Editing a nanobody against a phage tail assembly chaperone

The surface covered by the binder is built from helices and neighbouring loops, and mixes nonpolar side chains with polar and charged ones. It belongs to a phage XkdN-like tail assembly chaperone (TAC) from Megasphaera, of which the sequence shown may be one domain. The binder is a 118-residue nanobody, whose framework carries three variable loops, CDR1 to CDR3. All structures and outcomes here come from computation, and no affinity has been measured.

Target: MNLVDALLAADADKITAKQTEDYEVKRLSKLLGVPFILHLQEIKFRRIKELQDMATKRKKGRAPEVDYMELAASCLAEGIANEEFNDPRVLKRFKATTKEDLFTKILTSGEVTKISEKIGDLSGMDKSEEEFEEVKN

Starting nanobody: QVQLVESGGGLVQPGGSLRLSCAASGFTFSDYAMNWYRQVPGQGLEWVTSINFLYFRFYADSVKGRFTVSRDNPKSTVSLQMNSLKPEDTGVYYCMAQNEENKTLKHWGQGTQVTVSS

Predicted starting complex, target first:
């Protein structure tokens, strides 16, 4: 069976499915008295590159300037699948206009960084370029 | 006390490889973008590569395809794999940490010498 035959026989939904992970924000669980669990999901390569480009200013020969809050908030909005955060009553309660805005208001800076890092891990961003090239010999 | 310590520099022939490492302490490593700069003889300080908190990697045109930056947040280290080294890569390589939220908050290492010569 060749690669084409294998791809045609495969379950396409499983091949294209986003990687996911549940992540508990323990501080909020304690405050709320119920488990505060985020349903984290992979951000696909093309989309994560778009988010990066939108948050980055580039000048030739100089280090890129990345707007951390813009990039982190966008990654949270894309990488957190929970539908609860779309509820307009929740948004109004915390004076948030968007899901992005809500996360920056209810999460600490440390939580934003750690959750974004986990979303990056799910998206394969922490892998060494060397791992991707070990086959080419 | 904030500290960045580079290591792995040395003398290598053209076409050779070196791996630089930078060990960080005294700050929350995951909050910082990590950078490599170099002081090349006859030129000012030159940006080489960066890796941000989401592991996005950026390279100067002069090193693309030859250099690879990586970070290990649990160990608070950033590494620079330098392949296909050229004489123009000779210089002192500095590790620099820049806070992602407060861009004026920067920490510099002491530098490590890389010499590419026959």
């Amino acid at each position: 069976m060749n690669l084409v035959d294998a791809l045609l026989a495969a379950d396409a939904d499983k091949i294209t499915a986003k990687q996911t992970e549940d992540y508990e924000v323990k501080r909020l669980s304690k405050l709320l008295g119920v488990p505060f669990i985020l349903h984290l999901q992979e951000i696909k390569f093309r989309r994560i590159k778009e988010l990066q480009d939108m948050a980055t200013k580039r000048k030739k020969g100089r280090a890129p300037e990345v707007d951390y809050m813009e990039l982190a908030a966008s990654c949270l909005a894309e990488g957190i699948a929970n539908e609860e955060f779309n509820d307009p009553r929740v948004l109004k309660r915390f004076k948030a206009t968007t899901k992005e805005d809500l996360f920056t208001k209810i999460l600490t800076s440390g939580e934003v960084t750690k959750i974004s890092e986990k979303i990056g891990d799910l998206s394969g961003m922490d892998k060494s370029e060397e791992e991707f090239e070990e086959v080419k010999n | 006390q904030v500290q960045l310590v580079e290591s792995g520099g040395g003398l290598v022939q053209p076409g050779g490889s070196l791996r630089l490492s930078c060990a960080a302490s005294g700050f929350t490593f995951s909050d910082y973008a990590m950078n490599w700069y170099r002081q090349v003889p006859g030129q000012g300080l030159e940006w080489v590569t960066s890796i941000n908190f989401l592991y996005f990697r950026f390279y100067a045109d002069s090193v693309k395809g030859r250099f690879t930056v990586s970070r290990d947040n649990p160990k608070s280290t950033v590494s620079l794999q330098m392949n296909s080294l050229k004489p123009e890569d000779t210089g002192v390589y500095y590790c620099m940490a820049q806070n992602e939220e407060n861009k004026t908050l920067k920490h510099w290492g002491q530098g490590t010498q890389v010499t590419v010569s026959s």

Residues are numbered sequentially along each chain, without an antibody numbering scheme. Each trial edits the baseline, meaning the best design so far, and is compared with it.

1. Two edits are made in CDR2: F to L at position 53 and Y to D at position 59. The binder's F53 rests against the target's Y68, L71, A72 and S116, while its Y59 only grazes the target's E129. Due to these edits, the predicted interaction is undermined, and the baseline stays. The complex cannot be modelled reliably, so the new contacts are unknown. Leucine may fill the site less well than a ring, or aspartate may be unwelcome near a glutamate; the trial cannot separate the two.

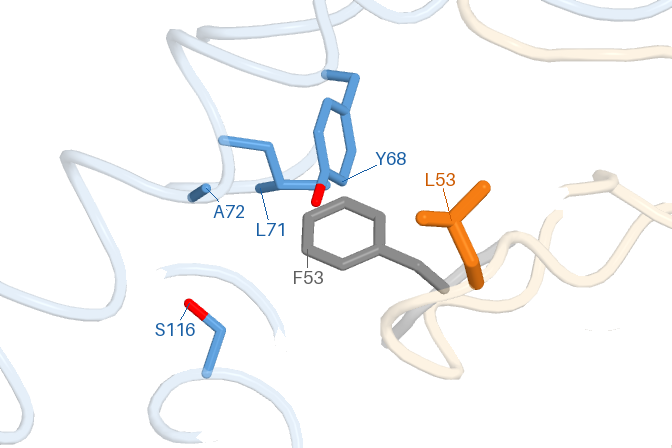
F to L at binder position 53, with the old side chain in gray, the new one in orange and the target's Y68, L71, A72 and S116 in blue. Here and below, any dashes link polar atoms that lie close in one sampled model; the text counts only contacts that most of the models share.

2. The edit is Y to L at position 59, where the tyrosine has just a marginal contact with the target's E129. What this edit does to predicted binding is weaken it, and it is dropped. No dependable pose emerges. So faint a contact does not explain the loss, though the tyrosine may help to support the binder's own structure.

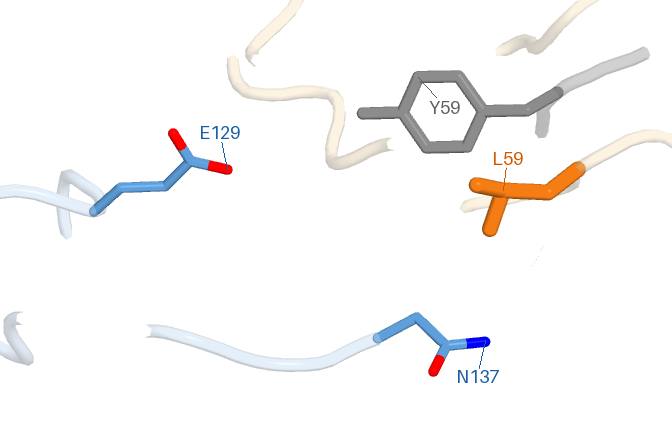
Y to L at binder position 59, with the target's E129 and N137.

3. In CDR3 the edit is K to V at position 103. The lysine donates a hydrogen bond to the backbone of the target's V66. Against the baseline, the variant is predicted to bind worse, and it is set aside. Its placement on the target is uncertain. Valine is short and has no side-chain donor, so the loss of that bond is a plausible cause.

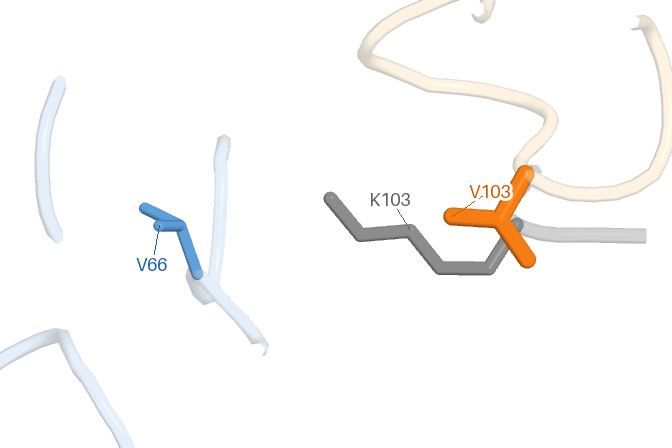
K to V at binder position 103, with the target's V66.

4. The edit is Y to K at position 55, in CDR2. The tyrosine hydrogen-bonds to the target's E117 and lies against E117, M125 and D126. What happens to predicted binding is that it goes up, and K55 enters the baseline. The lysine forms a salt bridge with the target's D121 and still leans on M125 and D126, although the binder's F53 loses touch with the target's S116. Lysine probably suits this acidic patch because it offers a positive charge at the end of a carbon chain that can still pack.

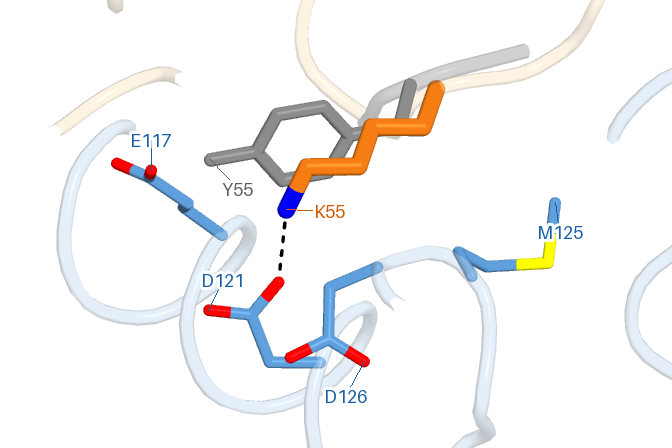
Y to K at binder position 55, with the target's E117, D121, M125 and D126.

5. The edit is F to V at position 53, whose ring now sits against the target's Y68 and A72. For this variant, the predicted affinity declines steeply, and F53 is kept. The model yields no trustworthy arrangement of the two proteins. With no second edit involved, the loss belongs to this position, and a small branched side chain probably cannot cover the surface that the ring spans.

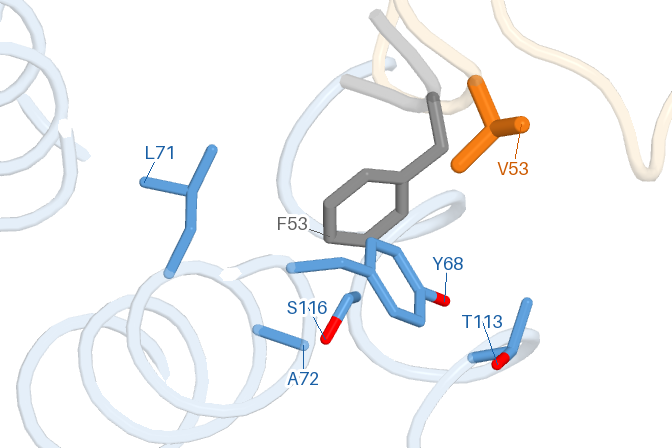
F to V at binder position 53, with the target's Y68, L71, A72, T113 and S116.

6. The edits are F to L at position 53 and R to P at position 57. The phenylalanine contacts the target's Y68 and A72, and the arginine rests on its S128. Due to this pair, the modelled interaction is severely undermined, and neither edit is retained. There is no reliable pose to inspect. Losing the ring may again be costly, but proline also restricts the backbone and removes an amide hydrogen, so either edit could be responsible.

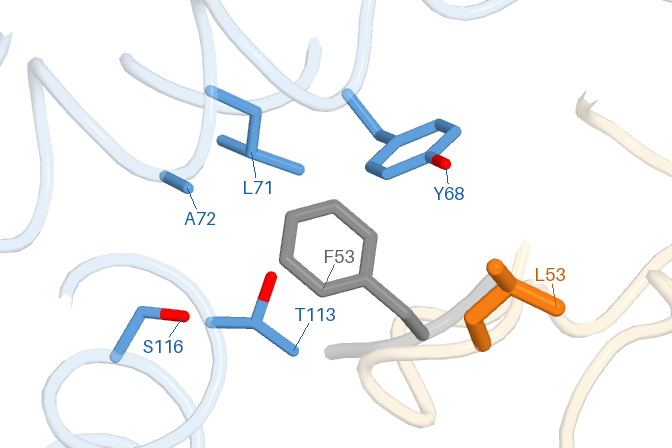
F to L at binder position 53, with the target's Y68, L71, A72, T113 and S116.

7. The edit is E to Y at position 100, a CDR3 glutamate that lies against the target's Y68. What this edit does to computed binding is weaken it, so the baseline stands. Y100 touches the target's Y68 and T113, the binder's A33 and N52 also reach Y68, and its F53 reaches L71. However, the binder's F56 leaves L71, its E101 leaves Y68, and its K103 loses the hydrogen bond to V66. In this setting, making room for the ring seems to cost more than the added packing returns.

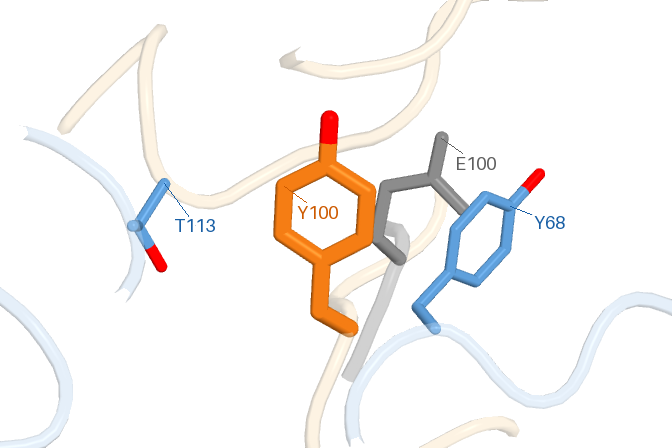
E to Y at binder position 100, with the target's Y68 and T113.

8. The edit is F to E at position 58, in CDR2, where the ring lies across the target's Q52, T56, P64 and V66. Compared with the baseline, predicted binding is far better, and E58 is carried forward. The glutamate keeps the contact with P64 and forms a salt bridge with the target's R58. Nearby, the binder's N52 gains a hydrogen bond to the target's Q52, and its F53 settles against L71 and S116, while its F56 leaves L71. The likely reason is that this partly polar site holds a positive charge that phenylalanine cannot pair with.

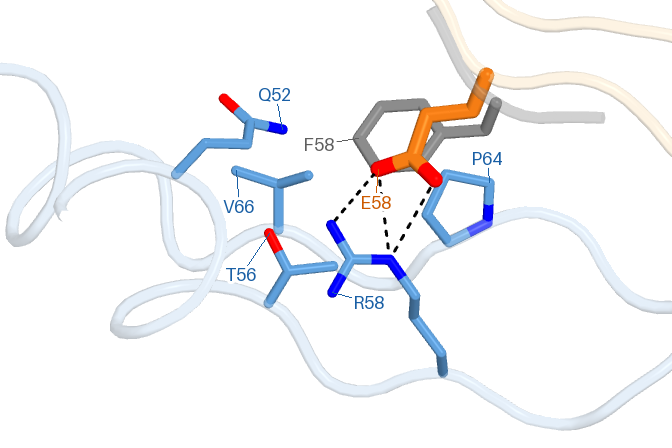
F to E at binder position 58, with the target's Q52, T56, R58, P64 and V66.

9. Two CDR3 edits come together: Q to E at position 98 and E to Y at position 100. Q98 has no lasting contact with the target, and E100 rests on the target's Y68. What happens to predicted binding is that it goes up, and both edits join the baseline. The binder shifts on the target, with E98 just brushing Y68 and Y100 packing against Y68 and T113. The binder's A33, N52 and K103 also close in on Y68, while its E101 leaves Y68 and its L54 leaves S116. Fuller enclosure of Y68 may account for the gain. The same tyrosine fared worse in trial 7, so its value appears to depend on E58, E98 or both.

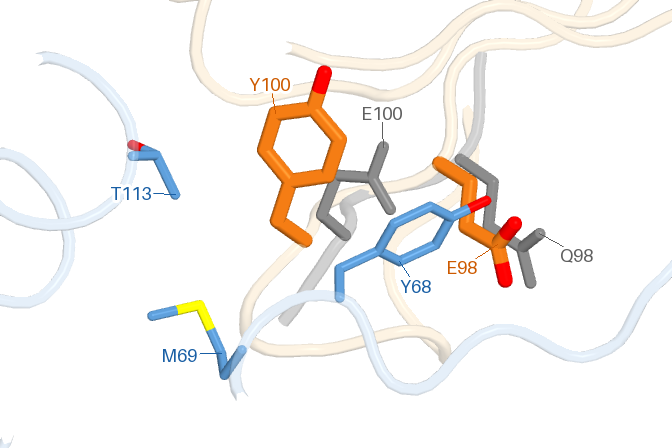
Q to E at binder position 98 and E to Y at position 100, with the target's Y68, M69 and T113.

10. The edit is N to V at position 52, in CDR2. The asparagine hydrogen-bonds to the target's Q52 and touches its Y68. For the V52 variant, the predicted affinity declines sharply, and N52 stays. Valine keeps the contact with Y68 but cannot make the hydrogen bond, and the binder moves. Its L54 trades the target's L71 for S116 and G120, its F56 comes away from F45 and K49, and its K55 gains a salt bridge with D126. The asparagine probably holds CDR2 where its nonpolar side chains fit best.

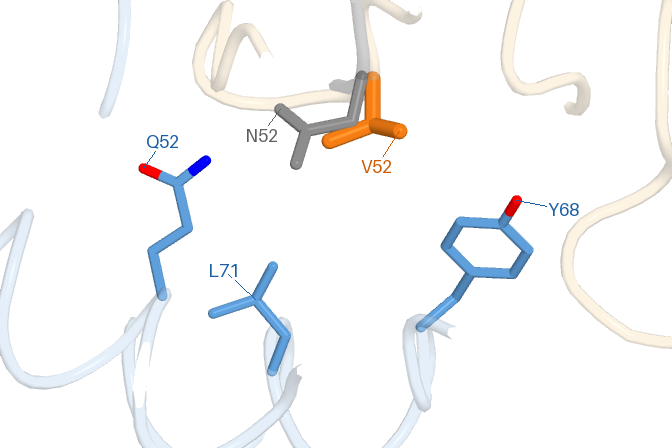
N to V at binder position 52, with the target's Q52, Y68 and L71.

11. The edit is E to T at position 101, a CDR3 residue hydrogen-bonded to the target's S109. Due to this edit, the predicted interaction is essentially undisturbed, and the baseline keeps E101. Threonine gives up the bond and packs against the target's M69 instead. Either the two contacts are of similar worth or neither contributes much.

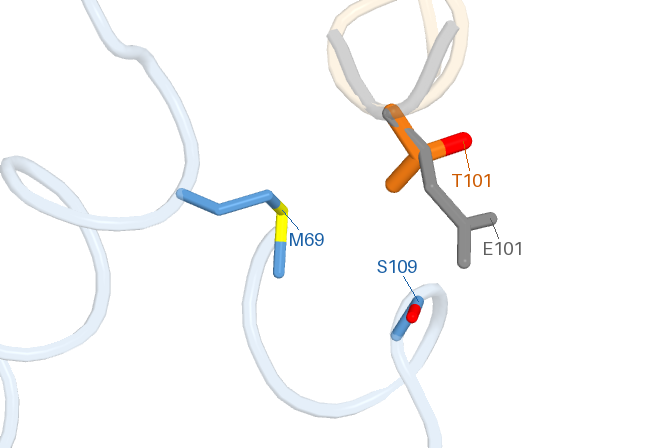
E to T at binder position 101, with the target's M69 and S109.

12. The edit is E to I at position 98, where the glutamate skims the target's Y68. What this edit does to predicted binding is leave it about as it is, and the baseline is unchanged. Isoleucine finds no persistent partner on the target. A negative charge therefore seems unnecessary here, and a nonpolar side chain brings no evident benefit.

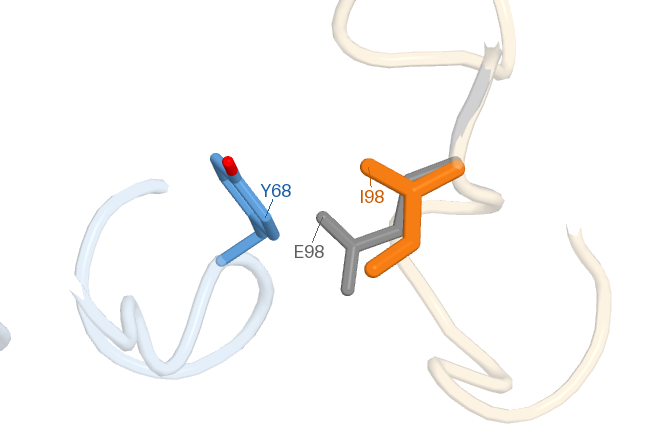
E to I at binder position 98, with the target's Y68.

13. The edit is R to Y at position 57, in CDR2. In this baseline the arginine only lightly touches the target's M125, K127 and E129. The variant is predicted to bind worse than the baseline and is not adopted. Tyrosine makes no stable contact. The binder's E58 loses a hydrogen bond to the target's Q52 and sits near the like charge of the target's D53, while framework residue R19 gains a salt bridge with the target's E129. The cost may thus be indirect, arising from the disturbance of E58 next door.

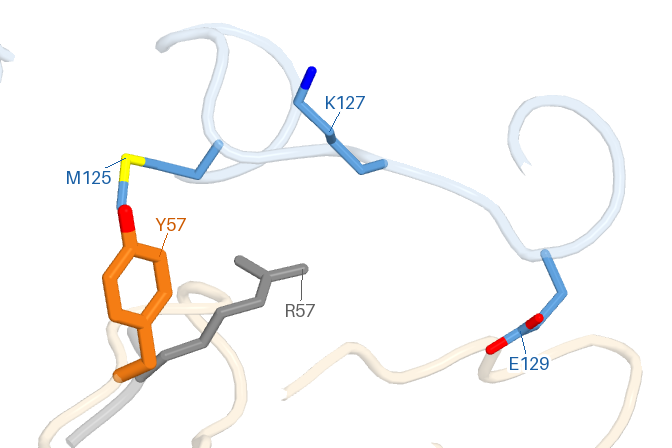
R to Y at binder position 57, with the target's M125, K127 and E129.

14. The edits are F to S at position 53 and L to G at position 54. F53 contacts the target's Y68, L71, A72 and S116, and L54 contacts its L71 and C75. What happens to predicted binding is that it goes down a long way, and both edits are discarded. No credible pose is obtained. Together the edits strip much of the nonpolar bulk from CDR2, and glycine may also loosen the loop, but their separate shares are unknown.

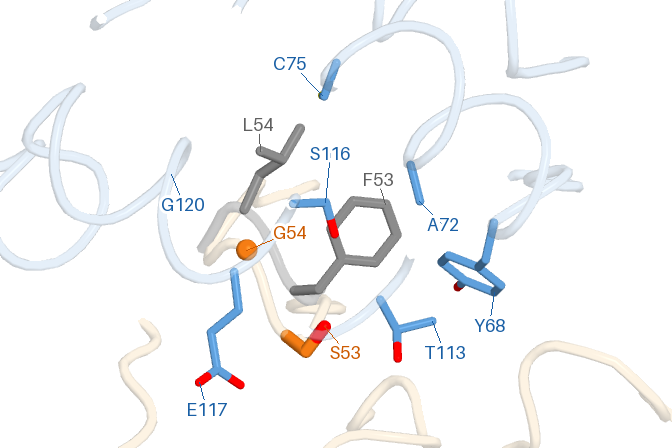
F to S at binder position 53 and L to G at position 54, with the target's Y68, A72, C75, T113, S116, E117 and G120.

15. The edit is E to V at position 58. The glutamate forms a salt bridge with the target's R58, hydrogen-bonds to its Q52 and rests on its P64. For this variant, the expected affinity declines, and E58 remains. Valine makes only glancing contact with those same residues. Since both a large and a small nonpolar side chain fare worse than glutamate, charge and hydrogen bonding appear to be what this site rewards.

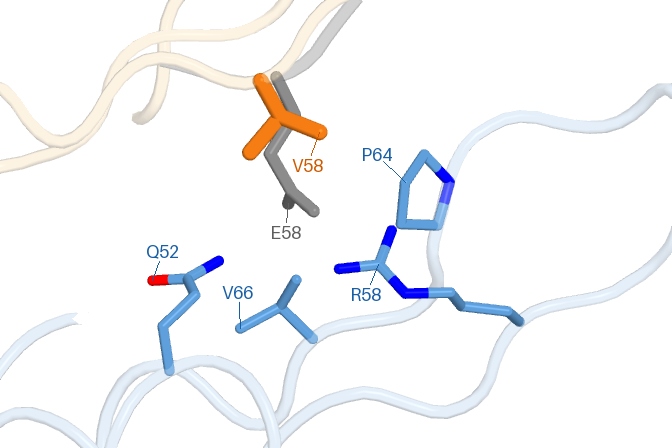
E to V at binder position 58, with the target's Q52, R58, P64 and V66.

16. The edit is E to T at position 98, again replacing a side chain that just reaches the target's Y68. Due to this edit, the modelled interaction is neither noticeably reinforced nor undermined, and the baseline holds. Threonine has no consistent contact, and the binder's K103 loses both its hydrogen bond to V66 and its packing on Y68. The contacts do not explain why this costs so little, but it suggests that the loss in trial 3 involves more than that bond.

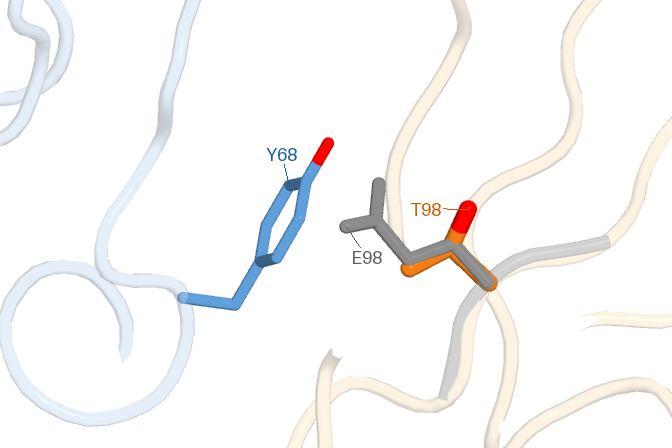
E to T at binder position 98, with the target's Y68.

The best design overall is the one from trial 9. It carries Y to K at position 55, F to E at position 58, Q to E at position 98 and E to Y at position 100. It is predicted to bind far better than the starting nanobody, and its interface is modelled with confidence.

Final nanobody: QVQLVESGGGLVQPGGSLRLSCAASGFTFSDYAMNWYRQVPGQGLEWVTSINFLKFREYADSVKGRFTVSRDNPKSTVSLQMNSLKPEDTGVYYCMAENYENKTLKHWGQGTQVTVSS

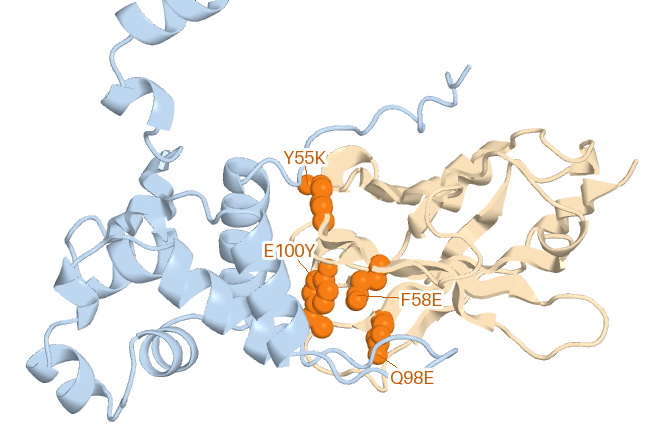
The whole final complex, with the target in pale blue, the binder in pale orange and the side chains that differ from the start as orange spheres.

Against this target, the predictions favor a nonpolar core in CDR2 flanked by matched charges. The binder's F53 covers the target's Y68, L71, A72 and S116, and every variant lacking that ring fares worse. Beside it, the binder's L54 meets L71 and C75, and its F56 meets F45, I48, K49, Q52 and M125, although neither is tested alone. The favored polar residues are a lysine at binder position 55 for the target's D121, a glutamate at 58 for its R58, and an asparagine at 52 for its Q52.

In CDR3, a tyrosine at position 100 against the target's Y68 and T113 is favored only in the company of the other edits. Position 98 accepts glutamate, isoleucine or threonine, and position 101 accepts glutamate or threonine. The predictions argue against shrinking the side chain at 53, putting nonpolar residues at 58, and using valine at 52 or 103. They also counsel caution in replacing the binder's R57 and Y59, whose light contacts with the target appear to understate their importance.